# Nanobody variants against Methanocaldococcus jannaschii Dph2

The target was 2-(3-amino-3-carboxypropyl)histidine synthase (Dph2) from Methanocaldococcus jannaschii.

Target sequence: MLFKTIFYQKLQKKVTTLFNLETERVIREIENLNKNNPKVIFQAPEGLKLKVEKEIEKIKQYFKQKNINIEIYLWGNTCFGACDLIDNHVKNLNVDLIIHYGHEKLSYANPEIKTLFIPAYHIFNKDEEEKILNDIKNFIEKHKSGGKKVAIATTIQYKKLLKDFNPSIILGCRGEVKEGDVILFVGTGRFHPLMIAYKYQKEVFIYNPLSKCFDKISEEEINKFIKKRILAISKLLLNKPKKVGVVLSTKKGQCRKRVFDEIIKLLEENDVNYLPILVDNISPDILFYDVDCYIIVACPRIVLDDYILYKKPIYTPEEFKLFLKNSFKYKFDEIKEDDF

Starting nanobody, numbered sequentially along the chain: DVQLVESGGGLVQAGGSLRLSCAASGFTFSSYAMFWGRQAPGKGREWVSGINSGGYNTEYASSVKGRFTISRDNAKNTLYLQMNNLKPEDTALYYCAREWRRPDWKGDNYWGQGTQVTVSS

In silico complex, binder last:
């Protein structure tokens, strides 16, 4: 739609990101294919697509100047994470290389087509880097002086910056943190530190590398988030569903078939009718069936972030299990290797 | 739609003061950390000052510490930068920004259009 295109370009102009797209590395990897007309697909998260479009233009110009033919495609569908591998969709196209932006390769999701992962690490200037690293170092030393070990957790875009602190890398769908007396989450947003504070029952501090400020997750904040999800589960207890849509994502890193089968077994054991649904991308538009609610067997952030966009209630597998057990001890759903 | 609109820039003599404002809309302002940046002609963007979502933790670049004060009014969805004892090297386009979130870029990283500050010697 023209109106959406104008709005999207305007939004992209306002969002200036200092992320390293490693243009030279991408060019080198394409050249190293040693083929006359290599076929390359570029895949990116929605917010990077316009920047990647410009990267494609630069790369096309580079190869044109060298009189080298190259077949380039932009993958038009949304990319939500490293688990969003497109191999199965394009394997009949004889693709030589996929450039996957914004993520790192997952140990449990191996691409069959050669894939270059470009994490798009956040770029800070030298003065910012020094301040961030010194702030974190002083925080660690302060707690060490009090006899406490600090475990560092962060997200992918800050991994390179923080390499000397040996951080745990937190994914939207999975949050494993190394042992420590206190956890320092280096990043933006409050969901990851909230989940970590609840999961580990430990003091979690936040260092925001953009504002350069420390902060902390409060018990009130945790309780407010958990209460919202417990309320959603309580609505199932009051109005028990007659029919449940069970949605399984077919994406390699999200296709938790073992969890799906477990949920189906539980529904059958409790005489609840269900509709098993396979999807690639989960969105409100495609969940229009005559059911009372959906159980989303995919990335948990779909439920936790987007539930208000759906016409019917949506739940994680762990939330539905709490309903069946009549339990109020909330448990975050996470993607694990055993789930597949 | 997330919008950040800066105002309060202008021409000022060295040693003078200005107060910048940033009106925010389209998101829950009180839930986000915010920061000010600036860009002088021909230079890259420079972080100036940051503030946490509650407004009680603030930080400053060494070049402005003691002269600039960041604050926010969460009831009015407004971020402020009080700039005192301005120097010619403070001349730049000043912009407010909301923190970036999640690697999948859902939840947005936003910068305002900026307001020009020019400090004459």

All structures and binding outcomes below came from computation, not measurement.

## CDR3 position 109

The first mutant had valine in place of Asn109, which only grazed target Phe19. The predicted effect on binding was strongly negative. No reliable bound structure emerged, and the faint original contact did not explain so large a loss.

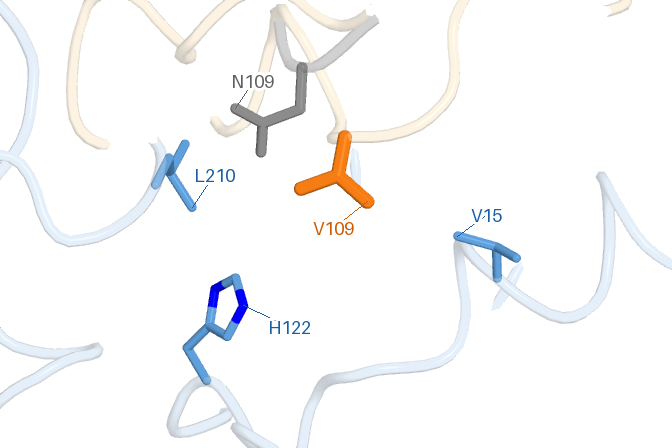
Valine (orange) in place of Asn109 (gray, parent superimposed), with target Val15, His122 and Leu210 in blue. Here and below, any dashes link polar atoms that lie close in one sampled model; the discussion ignores those that don't recur across predictions.

## CDR2 and the target strand at Phe214

Isoleucine was tried in place of Asn57, which lay against target Cys213 and hydrogen-bonded to the backbone of target Phe214. This mutant's predicted engagement with the target faded sharply. It could not be placed with confidence, perhaps because a branched, nonpolar side chain suited the polar backbone poorly.

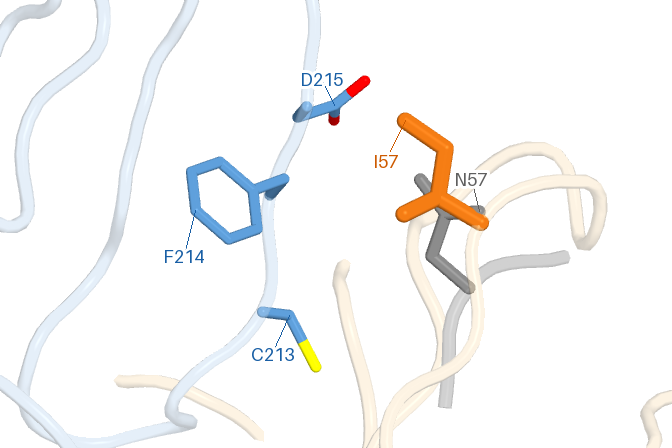
Isoleucine in place of Asn57, with target Cys213, Phe214 and Asp215.

With glycine in place of the same Asn57, the binder was expected to bind slightly less tightly. Glycine only brushed target Cys213, and the binder shifted, losing the hydrogen bonds from its Asn52 and Tyr56 to target Asp215. A new salt bridge from binder Arg102 to target Asp306 may have softened the loss.

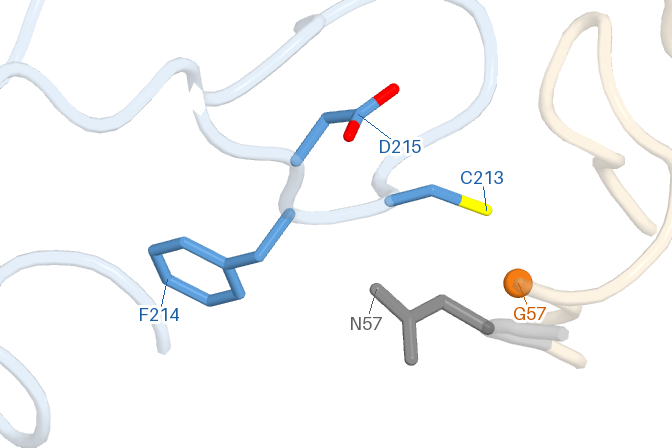
Glycine in place of Asn57, with target Cys213, Phe214 and Asp215.

Serine in place of Asn57 was predicted to benefit binding relative to the parent, still the starting design, and this mutant became the new parent. Serine kept the contacts with target Cys213 and Phe214, probably supplying the same hydrogen bond with less bulk.

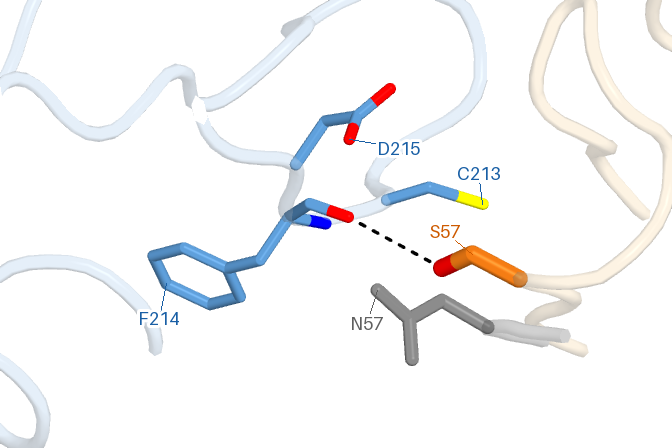
Serine in place of Asn57, with target Cys213, Phe214 and Asp215.

## Polar side chains of CDR3 and CDR2

The next mutant had serine in place of Glu99, a CDR3 residue that rested on target Thr188 and hydrogen-bonded to target Asn208. The replacement rendered the binder much less potent in predicted binding. No dependable complex was obtained, and serine may have been too short to reach those partners.

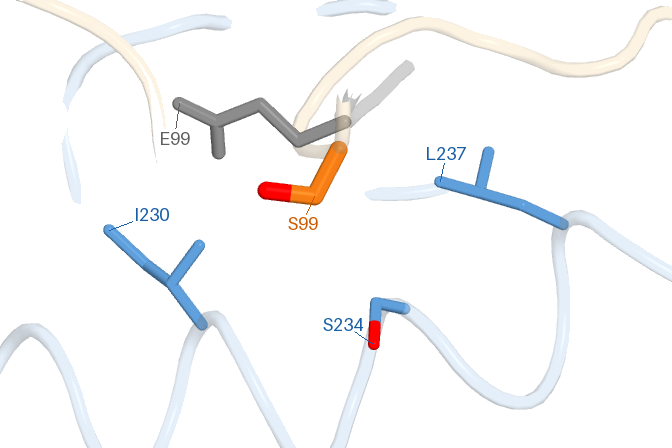
Serine in place of Glu99, parent superimposed, with target Ile230, Ser234 and Leu237.

Aspartate in place of Glu99 kept the charge on a shorter side chain. The binder's modelled hold on the target loosened greatly. Its placement was again uncertain, suggesting that charge was insufficient without glutamate's reach.

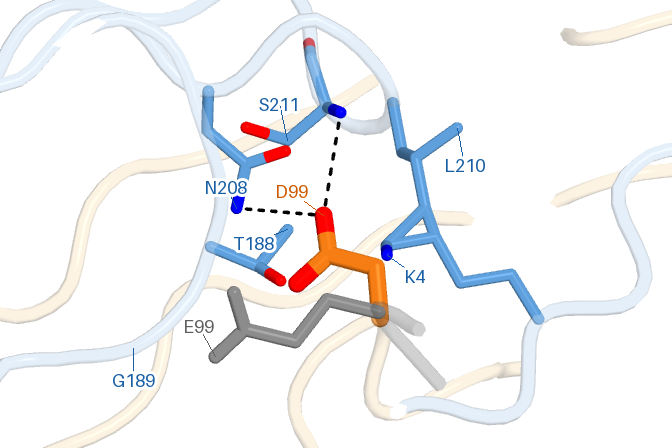
Aspartate in place of Glu99, with target residues including Thr188, Gly189 and Asn208.

In CDR2, methionine was tried in place of Ser57, the partner of target Cys213 and Phe214. The computed effect on binding was strongly negative. No trustworthy binding mode was found, and methionine, like isoleucine, was probably too bulky and nonpolar here.

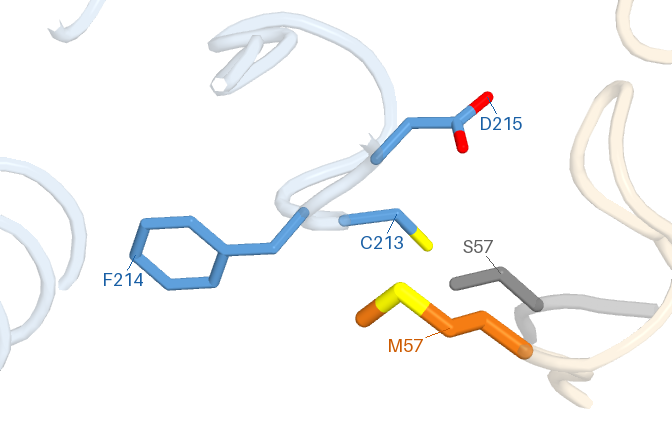
Methionine in place of Ser57, with target Cys213, Phe214 and Asp215.

Another mutant carried serine in place of Asp104, a CDR3 residue in marginal contact with target Gly47. Its predicted engagement with the target fell steeply. The complex could not be modelled reliably, and the parent's contacts offered no clear reason.

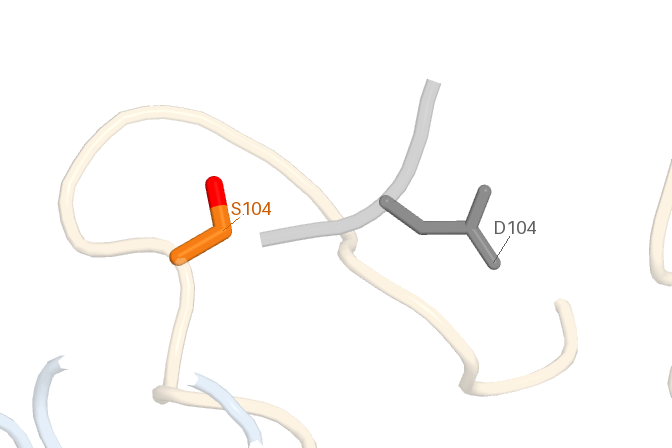
Serine in place of Asp104, with the parent superimposed.

## CDR3 near target Phe19, and CDR2

Tyrosine in place of Trp100 was combined with glutamine in place of Arg102. Trp100 had touched target Phe19 and Leu210 and bonded through its backbone to target Thr188, while Arg102 had no consistent partner. With both replacements, the binder was expected to bind more tightly, and it became the parent.

In a shifted pose, Tyr100 kept those contacts, reached target Leu18 and hydrogen-bonded to target His122 and Tyr158. Gln102 settled against target Thr155 and Gln157, hydrogen-bonding to the latter. These uncharged polar groups plausibly suited their surroundings, though neither replacement was tested alone.

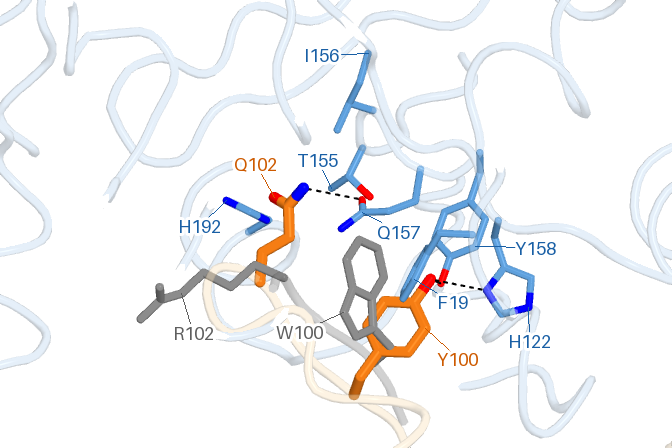
Tyrosine in place of Trp100 and glutamine in place of Arg102, with target residues including His122, Thr155, Gln157 and Tyr158.

Isoleucine in place of Ser57 was then paired with tryptophan in place of Tyr100. The outgoing side chains had hydrogen-bonded to the target, Ser57 at Phe214 and Tyr100 at His122 and Tyr158. Relative to the parent, the pair was predicted to be highly detrimental to binding. No convincing complex formed in the model. Isoleucine at 57 had behaved similarly alone, but tryptophan's share remained unresolved.

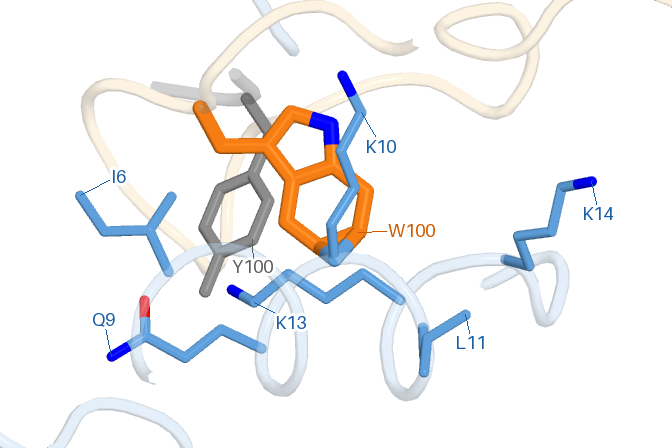
Tryptophan in place of Tyr100, parent superimposed, with target residues including Ile6, Gln9 and Lys13.

## CDR1 and the length of CDR3

One mutant had tryptophan in place of Phe35, which met target Leu210 from CDR1, and serine in place of Arg101, which lay on target Gly189. Together they rendered the binder far less potent in predicted binding.

Trp35 touched target Leu210 and Ser211, whereas Ser101 only skimmed target Gly189 and Arg190. The binder moved, losing hydrogen bonds from its Tyr100 to target His122 and from its Asn52 to target Asp215. Either replacement could have caused this.

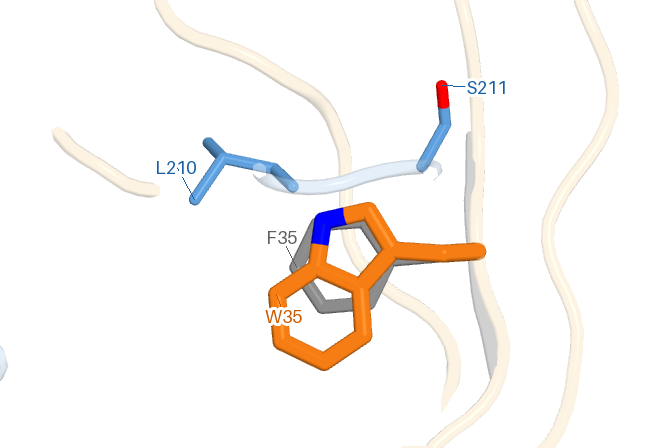
Tryptophan in place of Phe35, with target Leu210 and Ser211.

Tryptophan in place of Phe35 was also paired with tyrosine in place of Asp108, which had touched target Leu18 and formed a salt bridge with target Lys51. The binder's modelled hold on the target was essentially unchanged, and the parent was retained.

The pose shifted, with Trp35 still on target Leu210 and Tyr108 against target Lys14, Val15 and Gly47. New contacts may have offset the lost salt bridge. The result also pointed, inconclusively, to Ser101 as the previous mutant's liability.

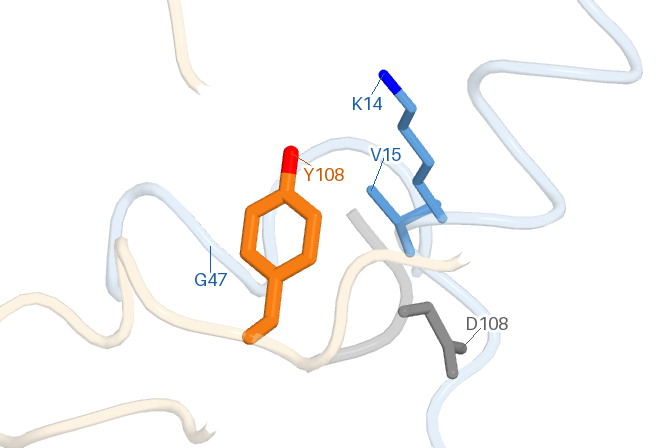
Tyrosine in place of Asp108, parent superimposed, with target Lys14, Val15 and Gly47.

Next came leucine in place of Trp105 and valine in place of Gly107. Trp105 had nestled among target Phe19, Pro45, Leu48, Gly102 and Gln157, while Gly107 made no lasting contact. The binder was expected, with some doubt, to bind less tightly.

In an altered pose, Leu105 met target Phe3, Pro45, Glu46 and Phe80, and Val107 met target Ile6 and Gly47. Leucine may have underfilled the tryptophan site, or valine may have constrained the loop.

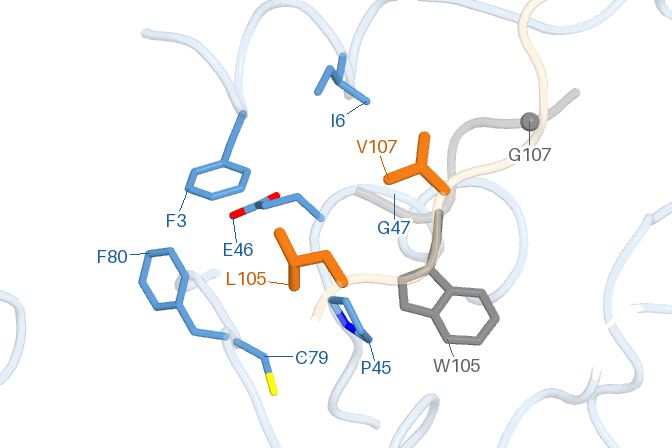
Leucine in place of Trp105 and valine in place of Gly107, parent superimposed, with target residues including Ile6, Pro45, Gly47 and Phe80.

Tyrosine in place of Phe35, beside target Leu210, was combined with aspartate in place of Asn109, which had no stable contact in this parent. The pair was predicted to benefit binding relative to the parent, and both were kept.

Tyr35 stayed on target Leu210. Asp109 hydrogen-bonded to target Thr16 and Thr17 and took over the salt bridge to target Lys51 from binder Asp108. A carboxylate plausibly suited these donors and the nearby positive charge, although its contribution was not separated from that of Tyr35.

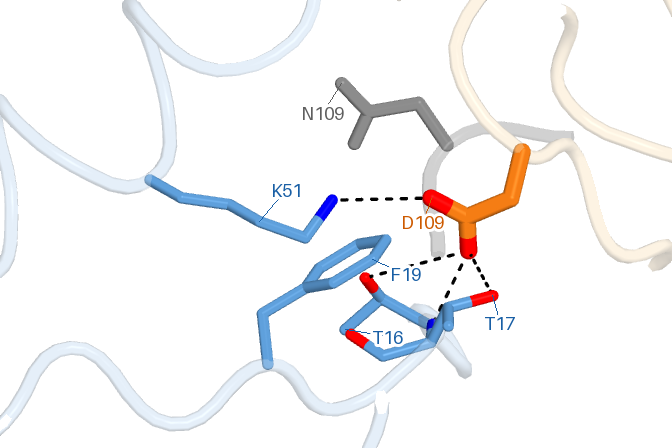
Aspartate in place of Asn109, parent superimposed, with target Thr16, Thr17, Phe19 and Lys51.

## The whole interface

The best design carried Tyr35, Ser57, Tyr100, Gln102 and Asp109, and was predicted to bind far better than the starting nanobody.

Final sequence: DVQLVESGGGLVQAGGSLRLSCAASGFTFSSYAMYWGRQAPGKGREWVSGINSGGYSTEYASSVKGRFTISRDNAKNTLYLQMNNLKPEDTALYYCAREYRQPDWKGDDYWGQGTQVTVSS

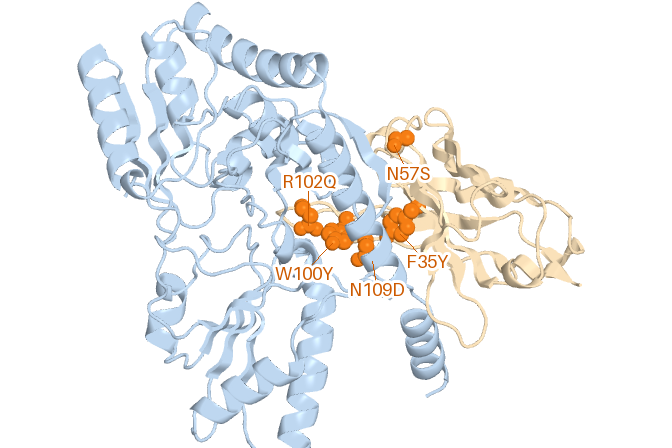
The final complex, with the target pale blue, the binder pale orange and the replaced side chains as orange spheres.

The predictions favored an interface centered on CDR3, with glutamate's reach at binder position 99 and a large aromatic at 105, against target Phe19, Pro45 and Leu48. They favored, as pairs, hydrogen-bonding Tyr100 and Gln102, and aromatic Tyr35 with acidic Asp109. At 57 they favored a small polar side chain bonding to the target backbone. Binder Trp47, Asn52, Tyr56 and Glu59, never varied, supported the interface around target Lys131, Lys212 and Asp215.

The predictions disfavored bulky nonpolar residues at 57, valine at 109 and shortening of Glu99 or Asp104. Less certainly, they also argued against shrinking Arg101 or Trp105.